Reshaping a nanobody against a Crinkler effector domain

The starting design was a nanobody modelled against a Crinkler effector protein N-terminal domain-containing protein from Glomeraceae. No binding measurements lie behind this account; all structures and effects are predictions.

Target sequence: MANTLTLNCLVIPSAEPESVTRHSITTLKISTNETVDQLRPMIKERWPSLFENILPTNFILRKIDSGVVITISDQISQYNNRQGQRGEEMFPYQLISRHFPQQPPNDKIHIIVEI

Starting nanobody: QVQLVESGGGLVQAGGSLRLSCAASGRTSSRYAMGWFRQAPGKEREIVGAISGRGGSTYYADSVRGRVTISRDYAQNTVYLQMNSLKPEDTAVYYCAAGWWLGPEGVVFEETFKYWGQGTQVTVSS

A model of the two together, with the target as the first chain:
Amino acid sequence: MANTLTLNCLVIPSAEPESVTRHSITTLKISTNETVDQLRPMIKERWPSLFENILPTNFILRKIDSGVVITISDQISQYNNRQGQRGEEMFPYQLISRHFPQQPPNDKIHIIVEI
Amino acid sequence: QVQLVESGGGLVQAGGSLRLSCAASGRTSSRYAMGWFRQAPGKEREIVGAISGRGGSTYYADSVRGRVTISRDYAQNTVYLQMNSLKPEDTAVYYCAAGWWLGPEGVVFEETFKYWGQGTQVTVSS
Repeated sequence: MANTLTLNCLVIPSAEPESVTRHSITTLKISTNETVDQLRPMIKERWPSLFENILPTNFILRKIDSGVVITISDQISQYNNRQGQRGEEMFPYQLISRHFPQQPPNDKIHIIVEI
Repeated sequence: QVQLVESGGGLVQAGGSLRLSCAASGRTSSRYAMGWFRQAPGKEREIVGAISGRGGSTYYADSVRGRVTISRDYAQNTVYLQMNSLKPEDTAVYYCAAGWWLGPEGVVFEETFKYWGQGTQVTVSS
């Protein structure tokens, strides 16, 4: 059965993770039956200027473990200090259910968008 | 790693115009957003306007809307602030700032801007 998930995505410039703030998060809704590739236009729509002319290979999505006890603020701080989870790469052809079979905790970061 | 140097400040009569320039050097990127902020004596620093990286979307604070224009020369890594119809209330130190615009399109947060210039004084006489 398809479920609609709410996923929190954090945009990180990998060369300058210290630039990430609470404003670098967007929340997206996507069905478990959709593919990872369908996240890309949703993310680009949120920040059209940031992602204009960006190549697919320079737009990496990674799933991170959201079963952590730390807050989103702490997760952001970990990335600012280069101590955040690297995460598992999410490939465009994969179903969302491969990475998120059910709704993860709403108060955590779920996906890293590396740019 | 990014140095920003403002220029073009000075004394101008009310109703006049002034163009500020901000030259960026060091590890710069055309993908950085650029912003202009100002701080009058005894007041908090406030946004004047900003321009996104690629694509060049602009934002202007309501207090200056219609009177200022931000433009960008990517080849020279320079951003400009054209100010027209200047008022004594525009008297302030103007700062150029740069950073990744990782927040929502059209919304400017000062914390987005990591690199700052030393400022240039603009004085508008009545």

Residues are numbered sequentially along each chain, without an antibody numbering scheme. The nanobody bound mainly through CDR3, where Trp100 lay against the target's Pro13, Leu50 and Ile115, and Leu102 against its Ser24 and Leu50. Binder Trp100, Tyr115 and CDR1's Tyr32 hydrogen-bonded to target Glu16, while binder Glu111 and Lys114 formed salt bridges with target Arg22 and Glu18, respectively. Each trial made substitutions in the working design, the best nanobody so far, and was compared with it.

Trial 1 changed serine 57 to arginine and lysine 114 to serine, and predicted binding was reduced. The variant could not be placed reliably on the target. Serine cannot replace Lys114's salt bridge to target Glu18, a plausible cost, although the bulky arginine in CDR2 may have contributed.

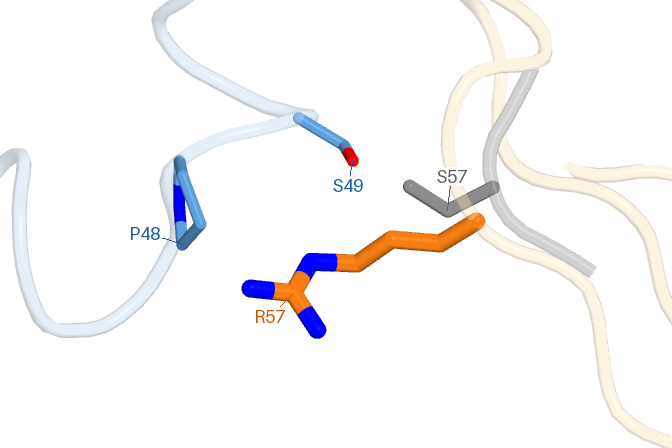
Serine 57 to arginine, overlaid on the earlier pose near target Pro48 and Ser49, with the old side chain gray, the new one orange and target residues blue. Only one of the repeated predictions is pictured each time, with dashes for its possible hydrogen bonds; the text goes by what most predictions agree on, which may be fewer bonds.

Trial 2 changed arginine 54 to glycine and phenylalanine 109 to tyrosine. Predicted affinity increased, and this became the working design. Arg54 had only grazed the target, whereas Gly54 made a backbone hydrogen bond to target Glu52, perhaps because glycine let CDR2 bend more freely. Tyr109 kept an aromatic ring against target His23.

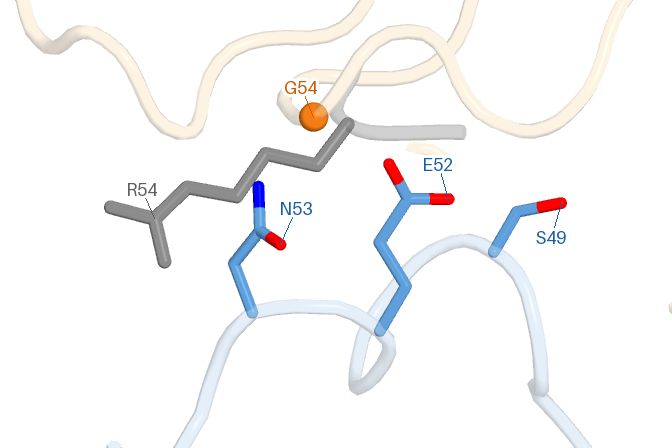
Arginine 54 to glycine, with target Ser49, Glu52 and Asn53.

In trial 3, glycine 103 to serine and glutamate 105 to aspartate left predicted binding essentially unchanged, and neither was kept. Residue 105 traded a hydrogen bond to target Ser49 for a salt bridge and backbone hydrogen bond with target Arg46. Ser103 made little contact, though binder Trp100 and Leu102 gained packing. The added contacts brought no clear net benefit.

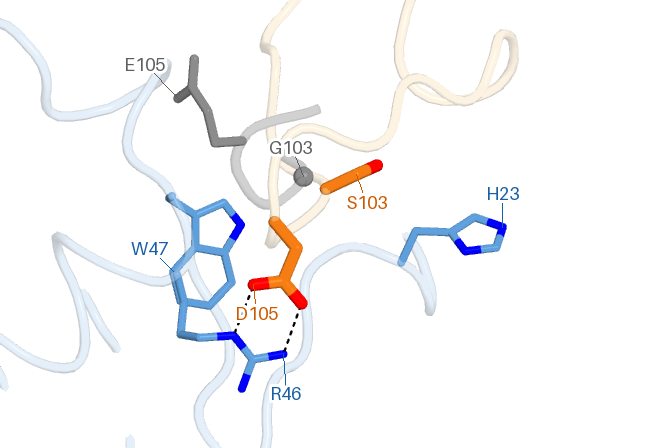
Glutamate 105 to aspartate and glycine 103 to serine, with target His23, Arg46 and Trp47.

Trial 4 combined glycine 55 to lysine, glycine 103 to serine and glycine 106 to aspartate. Predicted binding improved, and all three were carried forward. Lys55 kept the backbone hydrogen bond to target Glu52 and added packing against it. Where Gly106 had made no lasting contact, Asp106 rested on target Pro48 and hydrogen-bonded to Ser49, including its backbone, an interaction well suited to a short carboxylate side chain. Binder Leu102 again reached target Pro13 and Ser19. Together these gains apparently outweighed contacts lost by binder Gly54, Ser57 and Trp101.

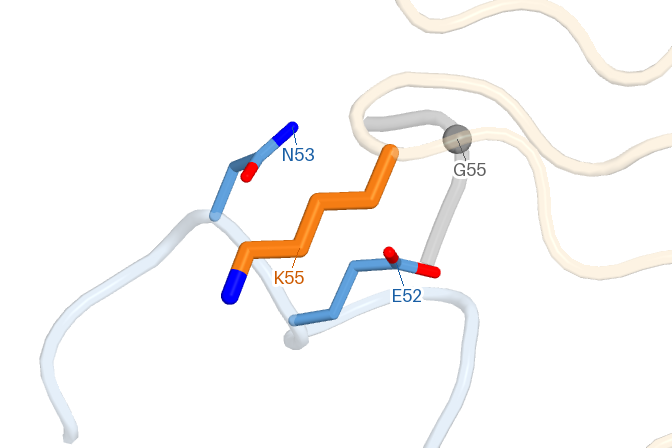
Glycine 55 to lysine, with target Glu52 and Asn53.

Trial 5, serine 57 to alanine with proline 104 to asparagine, was predicted to be very harmful. Pro104 had nestled against target Thr26 and Trp47, but Asn104 hardly reached the surface, and binder Trp100 and Leu102 lost packing too. Residue 57 remained marginal. Proline's rigid ring may have been holding CDR3 in shape.

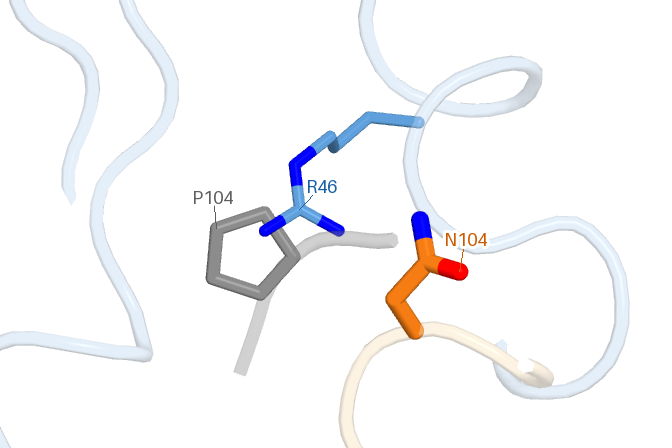
Proline 104 to asparagine, with target Arg46.

Trial 6 changed glycine 54 to arginine, serine 103 to glycine and proline 104 to glutamate. Predicted affinity decreased. Arg54 found target Ser49, but Glu104 lost proline's packing and formed no salt bridge with nearby target Arg46. Binder Leu102 withdrew from target Pro13, Ser19 and Val20, again suggesting a disturbed CDR3.

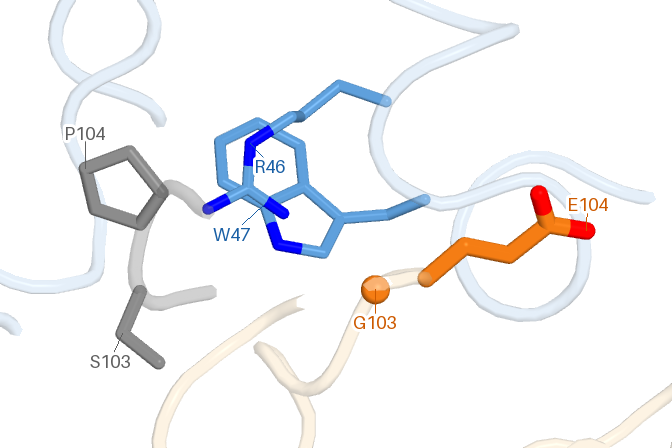
Proline 104 to glutamate and serine 103 to glycine, with target Arg46 and Trp47.

In trial 7, arginine 31 to histidine, serine 52 to aspartate and serine 57 to threonine greatly reduced predicted binding. No dependable binding arrangement emerged. Binder Ser52 had hydrogen-bonded to target Glu52, so an aspartate there might have repelled its former partner, though the other substitutions cannot be excluded.

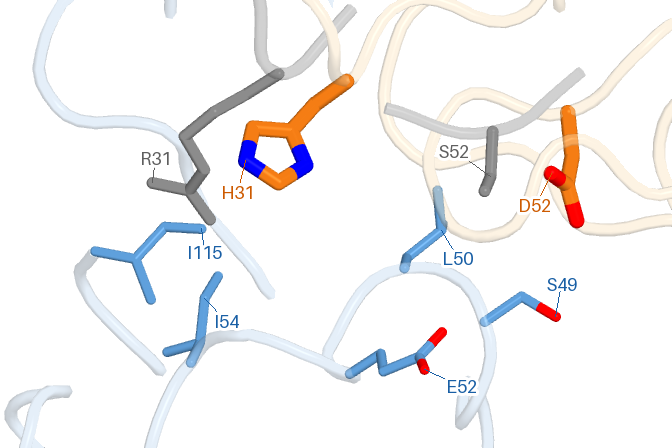
Arginine 31 to histidine and serine 52 to aspartate, with target Ser49, Leu50, Glu52, Ile54 and Ile115.

Trial 8 changed serine 57 to glycine and aspartate 106 to asparagine, which was predicted to destabilize the complex. Asn106 kept target Pro48 and a hydrogen bond to Ser49, but lost the bond to that serine's backbone. A neutral amide is a weaker acceptor than a carboxylate, which may explain the decline despite new packing elsewhere.

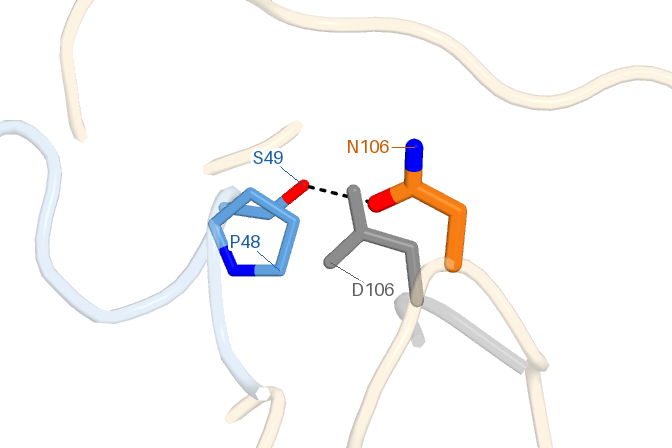
Aspartate 106 to asparagine, with target Pro48 and Ser49.

Trial 9 introduced tyrosine 32 to leucine, aspartate 106 to phenylalanine and tyrosine 109 to arginine. Predicted affinity fell sharply. Leu32 lost target Glu16, and Phe106 lost target Pro48 and Ser49; neither side chain can hydrogen-bond. Arg109 still lay against target His23, but binder Glu105 lost a salt bridge it had been making with target Arg46.

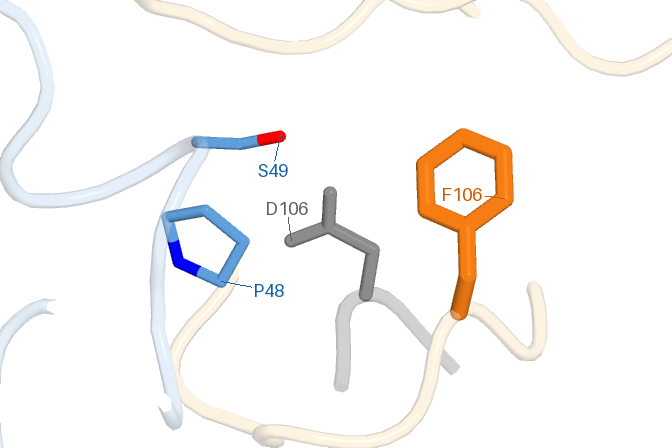
Aspartate 106 to phenylalanine, with target Pro48 and Ser49.

Trial 10 changed glycine 53 to aspartate, leucine 102 to isoleucine and aspartate 106 to phenylalanine, and predicted binding was much reduced. Asp53 brought a negative charge close to target Glu52. Ile102 retained target Ser24 and Leu50 but lost Pro13, Ser19, Val20 and the backbone hydrogen bond to Trp47, suggesting that a chain branched nearer the backbone fitted poorly. Phe106 again found no stable partner.

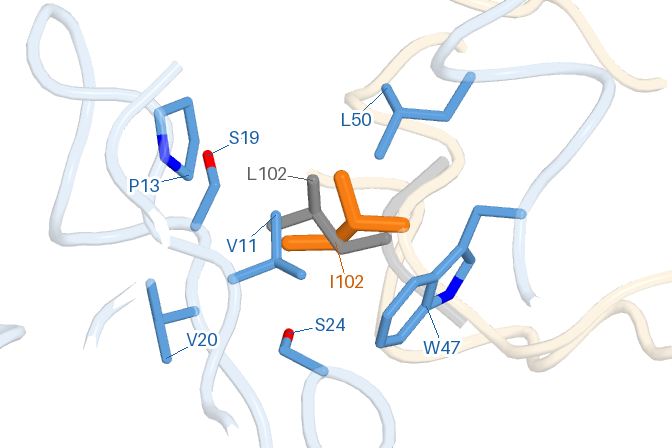
Leucine 102 to isoleucine, with target Pro13, Ser19, Val20, Ser24, Trp47 and Leu50.

In trial 11, glycine 53 to arginine, glycine 56 to asparagine and aspartate 106 to leucine were together predicted to be strongly destabilizing. Leu106 still touched target Pro48 but could not hydrogen-bond to Ser49. Arg53 formed no salt bridge with target Glu52, and Asn56 merely brushed it, so the CDR2 substitutions may have cost flexibility for little return.

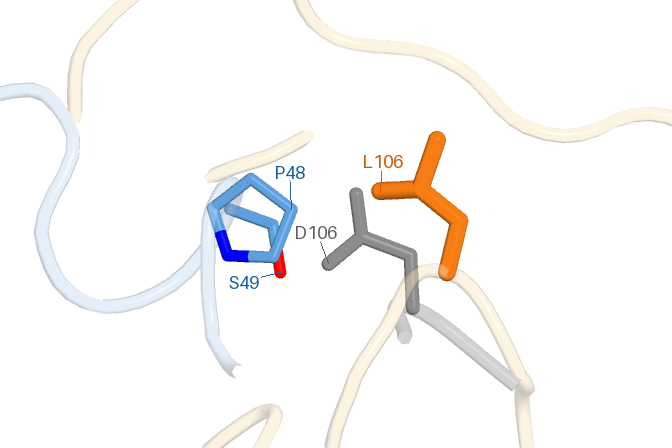
Aspartate 106 to leucine, with target Pro48 and Ser49.

Trial 12 changed lysine 55 to tyrosine and leucine 102 to tyrosine. Predicted affinity decreased steeply, and the variant's position on the target was uncertain. Leu102 had been closely surrounded, so a larger, polar-tipped ring may not have fitted. Tyr55 also removed a positive charge beside target Glu52.

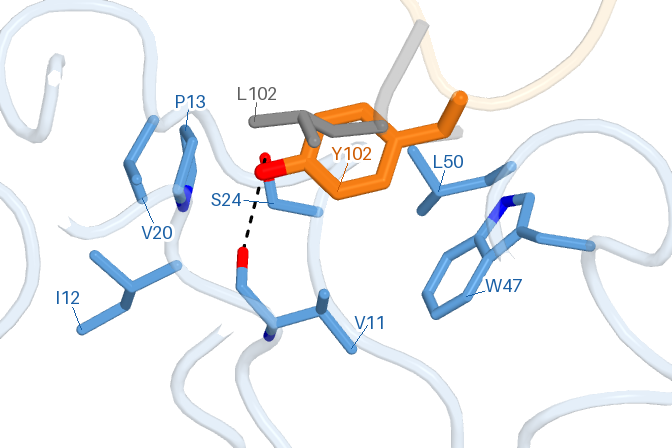
Leucine 102 to tyrosine, with target Val11, Pro13, Val20, Ser24, Trp47 and Leu50.

Trial 13 changed serine 52 to tyrosine and glutamate 105 to aspartate. Predicted binding improved greatly, making this the working design. Tyr52 gave up serine's hydrogen bond to target Glu52 and packed against target Ser49, while binder Asp106 lost its packing and backbone bond there. The shorter Asp105 preserved glutamate's salt bridge and backbone hydrogen bond with target Arg46. Tyrosine's broad ring may have covered the surface better, but the contacts do not explain so large a gain, and neither substitution was tested alone.

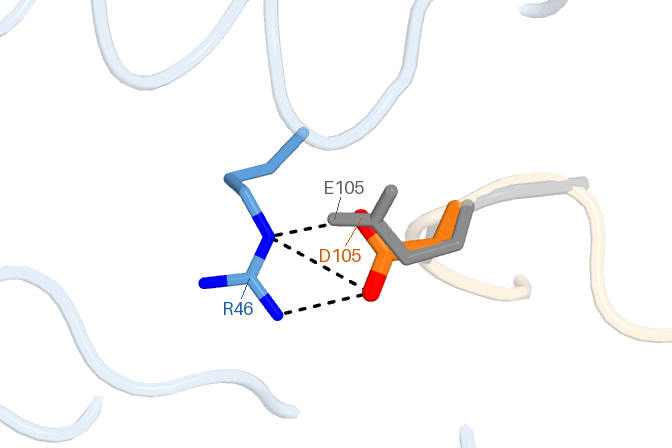
Glutamate 105 to aspartate, with target Arg46.

Trial 14 combined glycine 53 to threonine, serine 57 to glycine and proline 104 to leucine, and was predicted to be highly harmful. Yet Leu104 kept target Thr26 and Trp47, adding packing on Arg46 and a backbone hydrogen bond with His23, while residues 53 and 57 stayed peripheral. The contacts leave this result unexplained; altered loop shapes are one possibility.

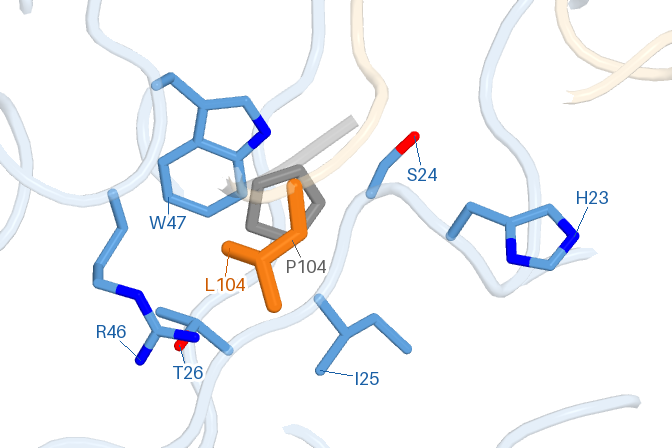
Proline 104 to leucine, with target His23, Thr26, Arg46 and Trp47.

In trial 15, arginine 27 to isoleucine and tyrosine 115 to tryptophan caused a large decrease in predicted affinity. Binder Arg27 had hydrogen-bonded to the backbone of target Ala15, and binder Tyr115 to target Glu16. Both bonds vanished: isoleucine has no side-chain donor, and tryptophan's is placed differently from tyrosine's hydroxyl.

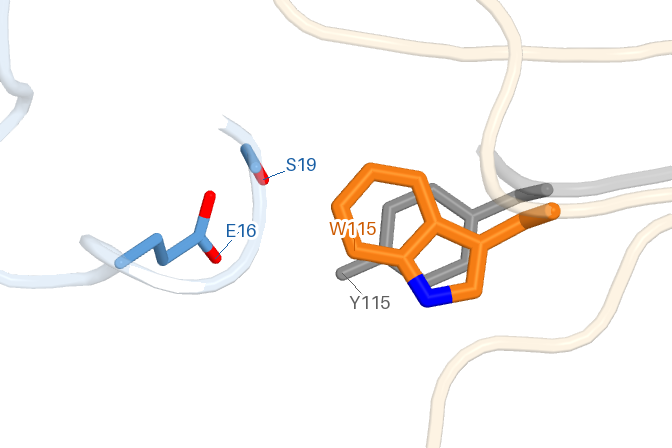
Tyrosine 115 to tryptophan, with target Glu16 and Ser19.

Trial 16 changed serine 29 to phenylalanine, glycine 53 to alanine and serine 57 to threonine. Predicted binding was reduced. Phe29 and Ala53 made no persistent contact, and Thr57 only skimmed target Ser49 and Glu52. With so little changed at the interface, the cause was unclear.

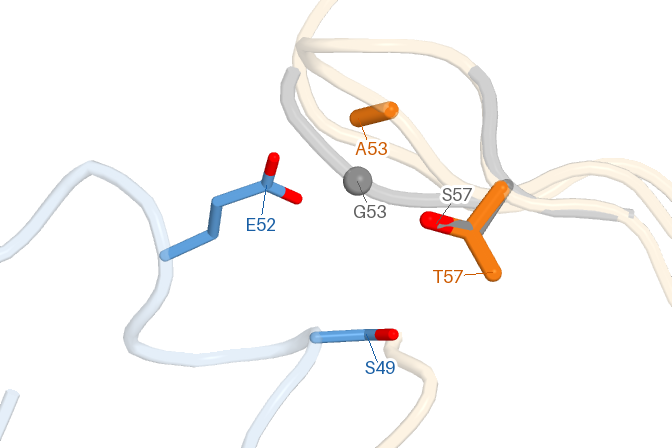
Glycine 53 to alanine and serine 57 to threonine, with target Ser49 and Glu52.

The best design was that of trial 13, with a confidently modelled interface and much better predicted binding than the start. It carried Tyr52, Gly54 and Lys55 in CDR2, and Ser103, Asp105, Asp106 and Tyr109 in CDR3.

Final nanobody: QVQLVESGGGLVQAGGSLRLSCAASGRTSSRYAMGWFRQAPGKEREIVGAIYGGKGSTYYADSVRGRVTISRDYAQNTVYLQMNSLKPEDTAVYYCAAGWWLSPDDVVYEETFKYWGQGTQVTVSS

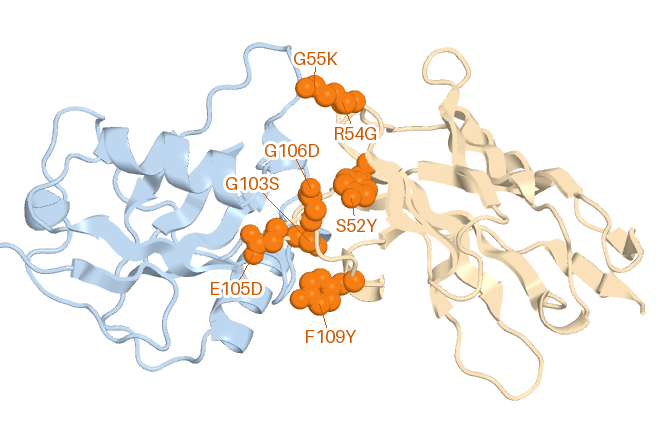
The final complex, with the target pale blue, the nanobody pale orange and side chains that differ from the start as orange spheres.

Because substitutions came in groups, preferences at single positions remain inferences. The predictions favored a hydrophobic CDR3 core: Trp100 against target Pro13 and Ile115, Leu102 among target Pro13, Val20 and Leu50, and Pro104 against target Thr26 and Trp47. Around it they favored matched polar partners, with binder Tyr32, Trp100 and Tyr115 hydrogen-bonding to target Glu16, and binder Arg27 to the target's Ala15 backbone. Acidic binder residues at 105, 106 and 111 suited target Arg46, Ser49 and Arg22, respectively. Binder Lys114 suited target Glu18, and an aromatic ring at 109 suited target His23. In CDR2, the favored design placed Tyr52 against target Ser49 and Lys55 beside target Glu52, keeping glycines at 53, 54 and 56. The predictions argued against acidic side chains near target Glu52, hydrophobic replacements for the binder's hydrogen-bonding residues, and replacing binder Leu102 or Pro104, even where the new residue made more contacts.